Client: My target is a GAF domain-containing protein from Arthrobacter, and the site is a patch of strands and neighbouring loops.

The target sequence is: MEISALQDVLISLEPLEDVMVGMIREGDVATALCFVPEAQTQAGDTGSAVRIEAGQDTGYVPVTNFPPDPADRTNLFDVGEDALRTKLPTCSST

My starting minibinder, 89 residues long, is: SKKEIKELKKEIRELIDELEDLIDKYDLPKNFRNQIRYYLKRVRNFLDSKFDDEEVLISQLKKLIESLKFVRSFFLEEVERKKEKKKKQ

Predicted starting complex, target first:
């Protein structure tokens, strides 16, 4: 499933983790592979993520602005969180 | 070794300071600036955490150095890209 970034987004090695391995620039297209319904940072912030491929980079991106702001949720991609949750298979994470 | 851990942590702190200066120096979109600041905050918190296994800690510190260097390169490229877009106007 192809998605387009609405802003620059860093790609992390694990869902919502600190090791960054790639990037998607504003306006670029990436391939969404699967959905992570609930991931958590070490600080306890929670959110959903999507596993993506962007050129030679593969990893995870948050689907809304992060850190999360319940008063101001902004989608990072042209396909919103609900659509990604519905259309993508759940990632088999261990 | 404990000496290697000290050197790796020093390098990470230097990279964090450099990125914080770059963030303050350039006019970036709010969401991107917040994304980088949150990332840097988490890395600083990791440096203050306690680890029993030095080999695991050294491995993680090396990964964080590569991650920080990647973010620095992306940040500098993005700043240059935005300058080119404004210049074309």
């Amino acid at each position: 499933m192809e998605i387009s970034a609405l802003q620059d987004v860093l790609i992390s090695l694990e869902p919502l983790e600190d090791v960054m391995v790639g990037m998607i620039r504003e306006g670029d297209v990436a391939t969404a592979l699967c959905f992570v319904p609930e991931a958590q940072t070490q600080a306890g912030d929670t959110g959903s993520a999507v596993r993506i491929e962007a050129g030679q980079d593969t990893g995870y991106v948050p689907v809304t602005n992060f850190p999360p702001d319940p008063a101001d949720r902004t989608n990072l991609f042209d396909v919103g969180e609900d659509a990604l949750r519905t259309k993508l298979p759940t990632c088999s994470s261990t | 070794s404990k000496k290697e851990i000290k050197e790796l942590k020093k390098e990470i702190r230097e990279l964090i300071d450099e990125l914080e200066d770059l963030i303050d120096k350039y006019d970036l979109p709010k969401n991107f600036r917040n994304q980088i600041r949150y990332y840097l905050k988490r890395v600083r918190n990791f440096l203050d955490s306690k680890f029993d296994d030095e080999e695991v800690l050294i491995s993680q510190l090396k990964k964080l150095i590569e991650s920080l260097k990647f973010v620095r390169s992306f940040f500098l490229e993005e700043v240059e890209r935005k300058k080119e877009k404004k210049k074309k106007q």

How do they meet?

Consultant: The binder's second and third helices lie across the site. The target offers nonpolar surface at Leu10, Val19 to Met23, Phe66 and Pro67, with charges at Asp8, Asp18, Arg25 and Asp45. Every structure and outcome here comes from computer prediction, not from an assay.

Client: Binder Val43, on the second helix, has no steady contact with the target. What does Val43→Ile do?

Consultant: Predicted binding is about the same. The longer side chain reaches target Asp18, apparently to little effect. The parent sequence, meaning the best design so far, stays as it is.

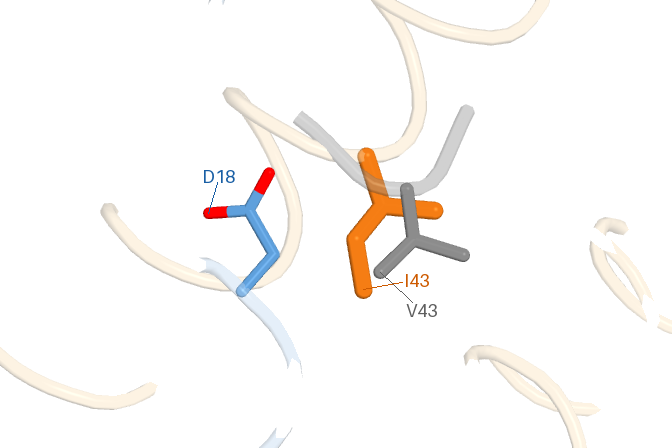
Val43→Ile beside target Asp18, with the old side chain in gray, the new one in orange and the target in blue. Only one of the repeated predictions is pictured each time, with dashes for its possible hydrogen bonds; the text goes by what most predictions agree on, which may be fewer bonds.

Client: Suppose Val43→Ile comes with Arg42→Ser and Phe74→Ile. Arg42 forms a salt bridge with target Asp18 and hydrogen-bonds to the backbone of Leu16 and Glu17. Phe74, on the third helix, rests against target Met23 and Arg25.

Consultant: This mutant is predicted to bind more tightly, and it becomes the parent sequence. Ser42 hydrogen-bonds to Asp18, Ile43 touches the same residue, and Ile74 keeps the Met23 contact. Binder Tyr38 also settles against target Ala43 and Asp45, and binder Phe46 against Gln42. A small serine may let the helix sit closer, though the three mutations share the credit.

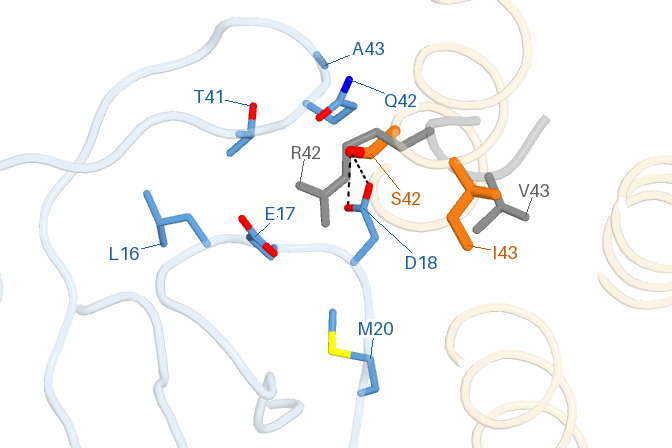
Arg42→Ser and Val43→Ile, with target residues including Leu16, Glu17, Asp18 and Thr41.

Client: Ile74 now lies against target Met23. What about Ile74→Asp?

Consultant: Weaker binding is predicted, so Ile74 stays. The aspartate still touches Met23 and adds a salt bridge to target Arg25, but binder Tyr38 loses its packing against Ala43 and Asp45. The ion pair probably fails to repay the cost of drawing a charge out of water beside methionine.

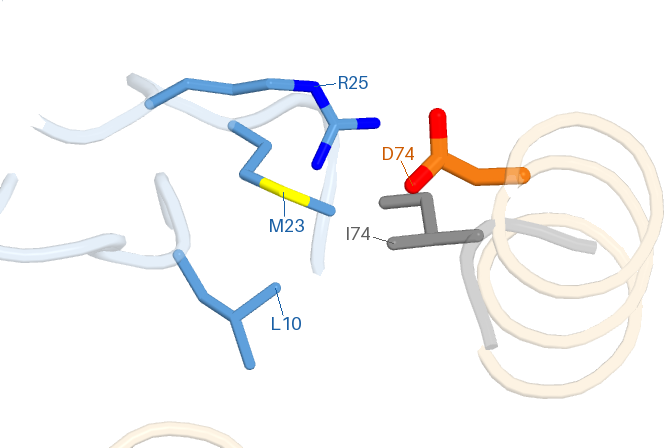
Ile74→Asp among target Leu10, Met23 and Arg25.

Client: Binder Phe70 covers target Met20, Val21 and Gly22. How does Phe70→Gln fare?

Consultant: It is predicted to bind more weakly and is dropped. Glutamine hydrogen-bonds to the Val21 backbone, which seems a poor exchange for nonpolar cover over that stretch.

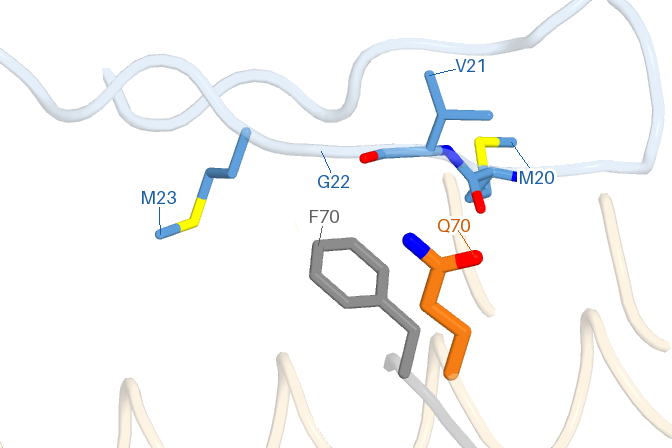
Phe70→Gln beside target Met20, Val21, Gly22 and Met23.

Client: And Phe46→Gln, where the binder's ring leans on target Gln42?

Consultant: Modelled binding hardly changes, and the parent sequence stands. The glutamine keeps that contact and hydrogen-bonds to target Asp18, which suggests that an aromatic ring is optional here.

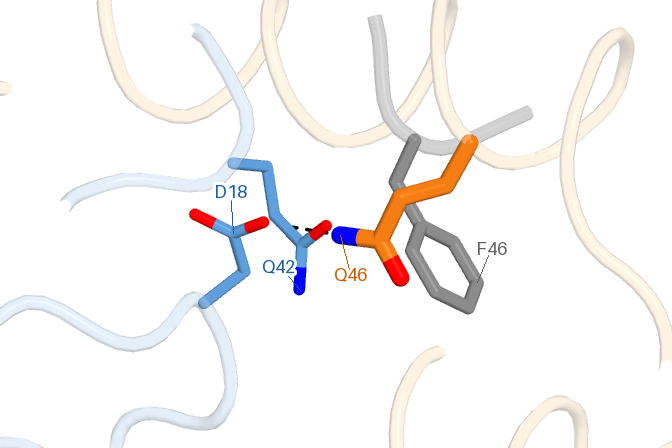
Phe46→Gln with target Asp18 and Gln42.

Client: Binder Glu78 makes a salt bridge with target Arg25. What happens with Glu78→Asp?

Consultant: The prediction is essentially level, so Glu78 remains. The shorter acid still pairs with Arg25, which may be why the difference in length matters little.

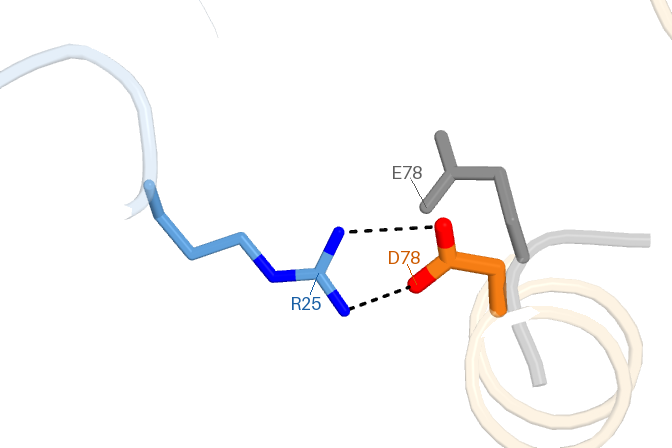
Glu78→Asp next to target Arg25.

Client: On the second helix, Asn31 touches target Gln7. What of Asn31→Asp?

Consultant: This mutant is expected to bind about as tightly as the parent sequence, and is not kept. Aspartate has much the same shape and still touches Gln7, with no evident benefit from its charge.

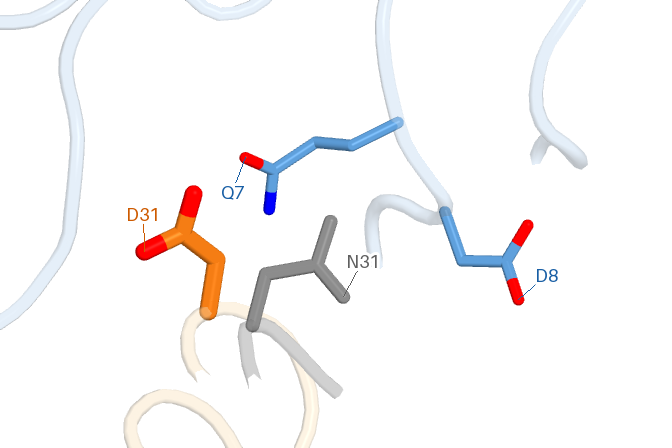
Asn31→Asp near target Gln7 and Asp8.

Client: Take Ile43→Val, Phe46→Ala and Ser67→Asn together. Ile43 touches target Asp18, and Phe46 touches Gln42. Ser67 sits against target Val19 and hydrogen-bonds to the backbone of Asp18 and Met20.

Consultant: There is no clear change in predicted binding, and none is carried forward. Val43 and Ala46 make no steady contact, while Asn67 keeps the Val19 contact and the Met20 bond. New contacts elsewhere, such as binder Phe32 with target Leu10, may offset the losses.

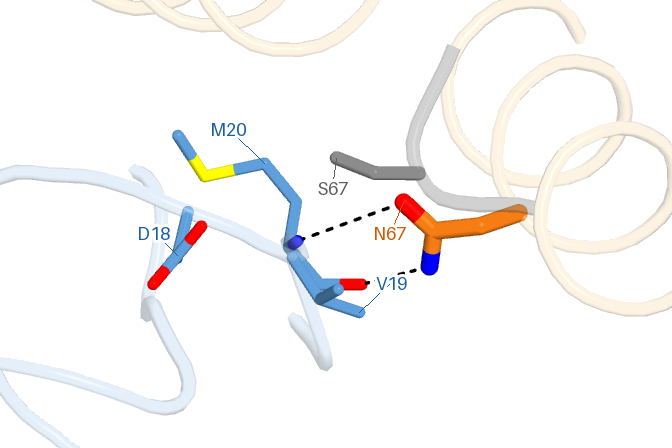
Ser67→Asn beside target Asp18, Val19 and Met20.

Client: What about Leu64→Trp with Glu78→Arg? Leu64 lies against target Asp18 and Val19, and Glu78 pairs with Arg25.

Consultant: The pair leaves predicted affinity about where it is, so the parent sequence holds. Trp64 hydrogen-bonds to Asp18, and Arg78 forms a salt bridge with target Asp8. Position 78 can apparently find a partner with either charge.

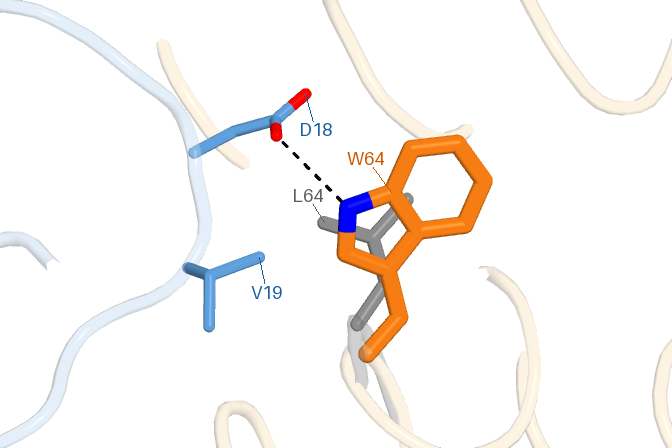
Leu64→Trp with target Asp18 and Val19.

Client: How about Asn45→Val with Phe70→Leu? Asn45 only grazes target Gln42 and Ala43, while Phe70 spans Met20 to Gly22.

Consultant: Tighter binding is predicted, and both mutations enter the parent sequence. Val45 nestles against Gln42 and Ala43, Leu70 rests on target Val21, and binder Ile74 now reaches Gly22. Valine plausibly fills a gap, while leucine preserves the nonpolar character that glutamine lacks at 70. Their separate contributions are unknown.

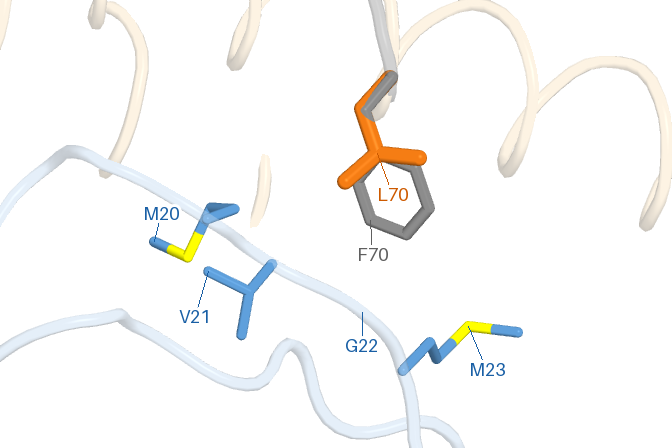
Phe70→Leu beside target Met20, Val21, Gly22 and Met23.

Client: Binder Ser42 hydrogen-bonds to target Asp18. What does Ser42→Arg, restoring the original residue, do now?

Consultant: The mutant is predicted to bind far more weakly, so serine stays. Arginine regains the Asp18 salt bridge and touches target Thr41, but binder Val45 loses Gln42 and Ala43, and Tyr38 also loses Ala43. Its bulk probably keeps these neighbours off the target.

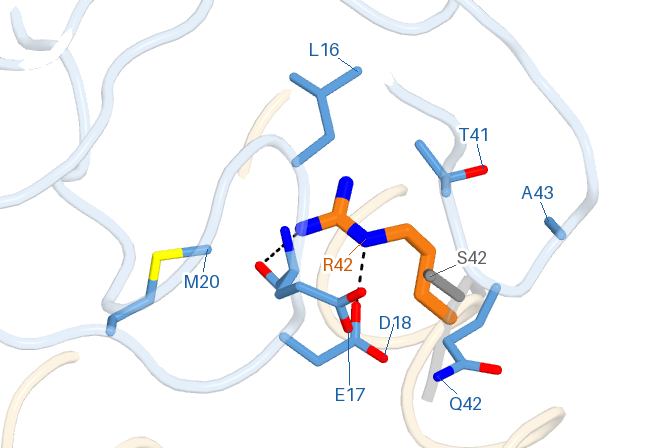
Ser42→Arg among target residues including Glu17, Asp18, Thr41, Gln42 and Ala43.

Client: In this parent sequence, Asn31 touches target Gln7 and hydrogen-bonds to it. What about Asn31→Ala?

Consultant: It is predicted to bind more tightly, and Ala31 is carried forward. Alanine only brushes Gln7, so the contacts do not explain the gain. Its stronger preference for helices, compared with asparagine or aspartate, may contribute.

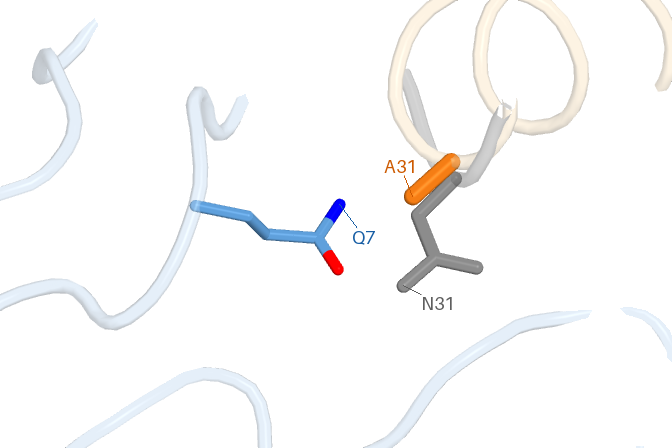
Asn31→Ala next to target Gln7.

Client: Binder Ser67 still touches target Val19 and bonds to the backbone on either side of it. How does Ser67→Gln do?

Consultant: Predicted binding is much weaker, and the mutation is discarded. Gln67 loses those bonds and scarcely reaches target Met20. The whole binder shifts, breaking the hydrogen bond from its Tyr38 to target Thr41. Glutamine is probably too long for a space that accepts serine or asparagine.

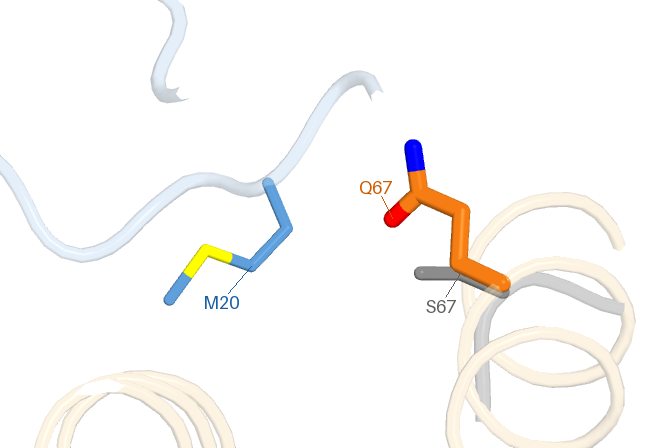
Ser67→Gln near target Met20, with the old binder laid onto the new pose.

Client: Binder Arg81 lies against target Arg25, positive charge beside positive charge. What does Arg81→Val give?

Consultant: A mutant predicted to bind far more weakly, so Arg81 is retained. Valine makes no steady contact, and binder Phe32 loses target Leu10. Arginines can stack despite their like charges, so that contact may outweigh the repulsion, although the size of the drop is hard to explain from contacts alone.

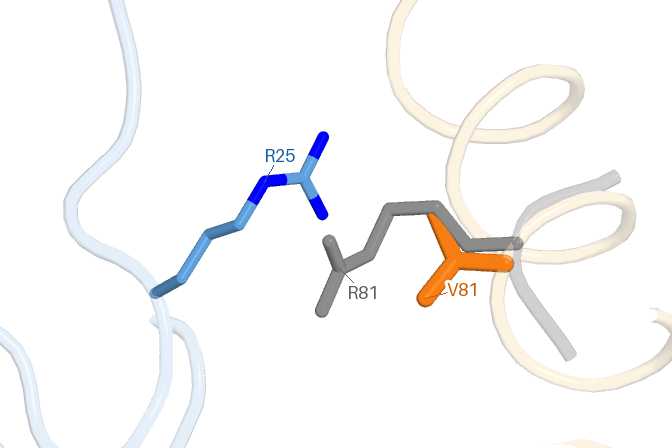
Arg81→Val beside target Arg25.

Client: Consider Leu64→Met with Ser67→Glu. Leu64 touches target Asp18, and Ser67 has its bonds to the Asp18 and Met20 backbone.

Consultant: Computed binding weakens sharply, and neither is kept. Both new residues lack steady contact, and the binder shifts position. The resemblance to Gln67 points to length at 67, perhaps with repulsion from Asp18, but Met64 may also play a part.

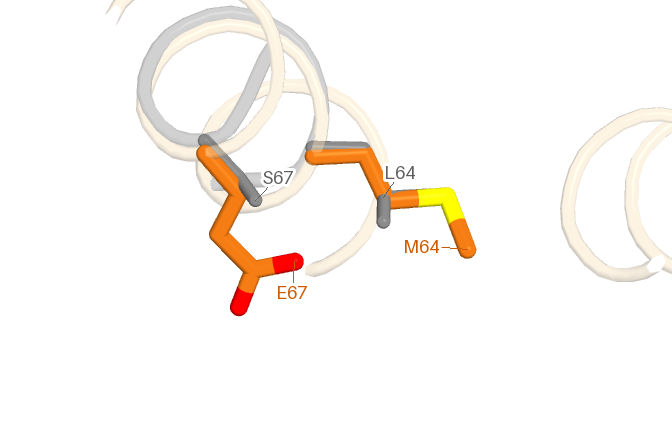
Ser67→Glu and Leu64→Met, with the old binder laid onto the new pose.

Client: Asn34, on the binder's second helix, has no steady partner. What happens with Asn34→Phe?

Consultant: The mutant is expected to bind more tightly and takes over as the parent sequence. The ring lies against target Phe66 and Pro67, while binder Tyr38 trades Pro67 for Ala43. Aromatic rings pack well with proline and with each other, so the gain likely comes from burying this nonpolar patch.

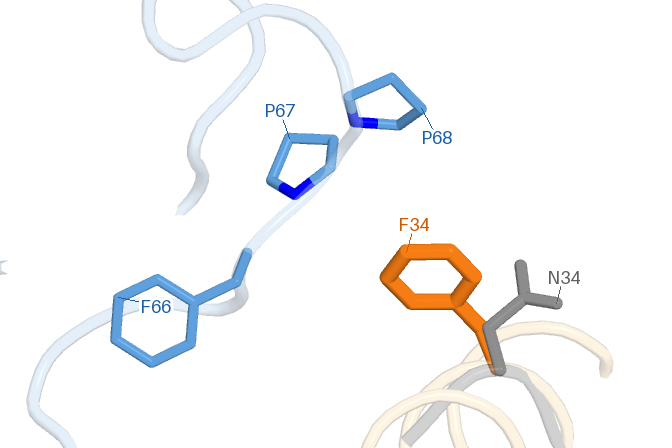
Asn34→Phe with target Phe66, Pro67 and Pro68.

Client: And Phe32→Leu with Lys63→Gly? Phe32 contacts target Asp8, Leu10 and Met23, and Lys63 rests on Val19.

Consultant: Together they are predicted to bind much more weakly, leaving the parent sequence unchanged. Leu32 keeps only Leu10, Gly63 hardly meets Val19, and binder Ser42 loses its bond to Asp18. Reduced packing and glycine's tendency to loosen helices could both matter.

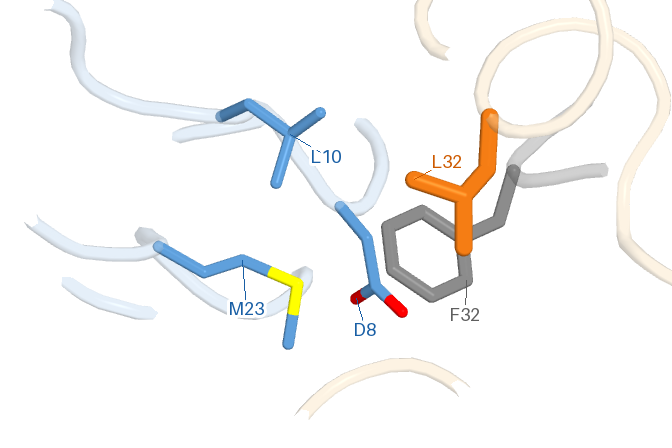
Phe32→Leu among target Asp8, Leu10 and Met23.

Client: What about Phe46→Ile with Ser49→Tyr? Phe46 leans on target Gln42, which Ser49, in a binder loop, just skims.

Consultant: Far weaker binding is predicted, and both are set aside. Ile46 touches target Asp18 and Gln42, and Tyr49 hydrogen-bonds to Gln42, but binder Ile43 loses Asp18 and Val45 loses Gln42. The new side chains may displace their neighbours, though neither can be blamed alone.

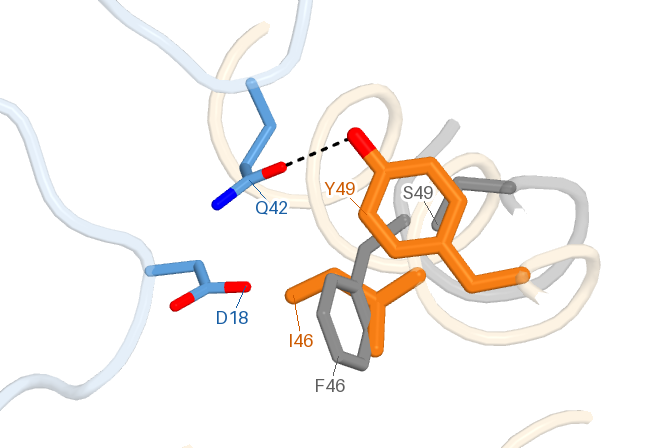
Phe46→Ile and Ser49→Tyr beside target Asp18 and Gln42.

Client: Which design comes out best overall?

Consultant: The one carrying Asn31→Ala, Asn34→Phe, Arg42→Ser, Val43→Ile, Asn45→Val, Phe70→Leu and Phe74→Ile. It is predicted to bind far more tightly than the starting design, with a confidently modelled interface.

Its sequence is: SKKEIKELKKEIRELIDELEDLIDKYDLPKAFRFQIRYYLKSIRVFLDSKFDDEEVLISQLKKLIESLKLVRSIFLEEVERKKEKKKKQ

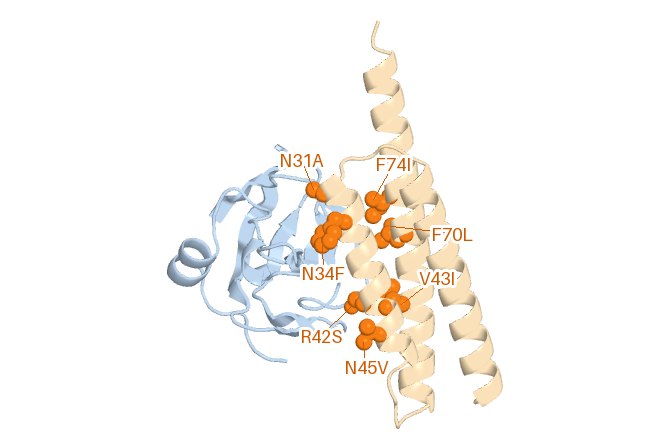
The whole final complex, with the target in pale blue, the binder in pale orange and side chains that differ from the start as orange spheres.

Client: So what does this target want from a binder?

Consultant: On the second helix, the predictions favor an aromatic ring at 34 against target Phe66 and Pro67, a small serine at 42 bonding to Asp18, and alanine at 31. Val45 against target Gln42 and Ala43 and Phe32 over Leu10 and Met23 also look useful, though the evidence comes from combined mutations. Binder Gln35, Tyr38 and Tyr39 are never varied, but supply hydrogen bonds or packing through the middle of the site.

On the third helix, they favor nonpolar side chains at 70 and 74 over target Val21 to Met23, a short polar residue at 67 that bonds to the target backbone, and arginine at 81 against Arg25. Position 78 seems more tolerant.

They argue against long side chains at 67, arginine at 42, valine at 81, and giving up nonpolar packing at 70 or 74 for a hydrogen bond or salt bridge.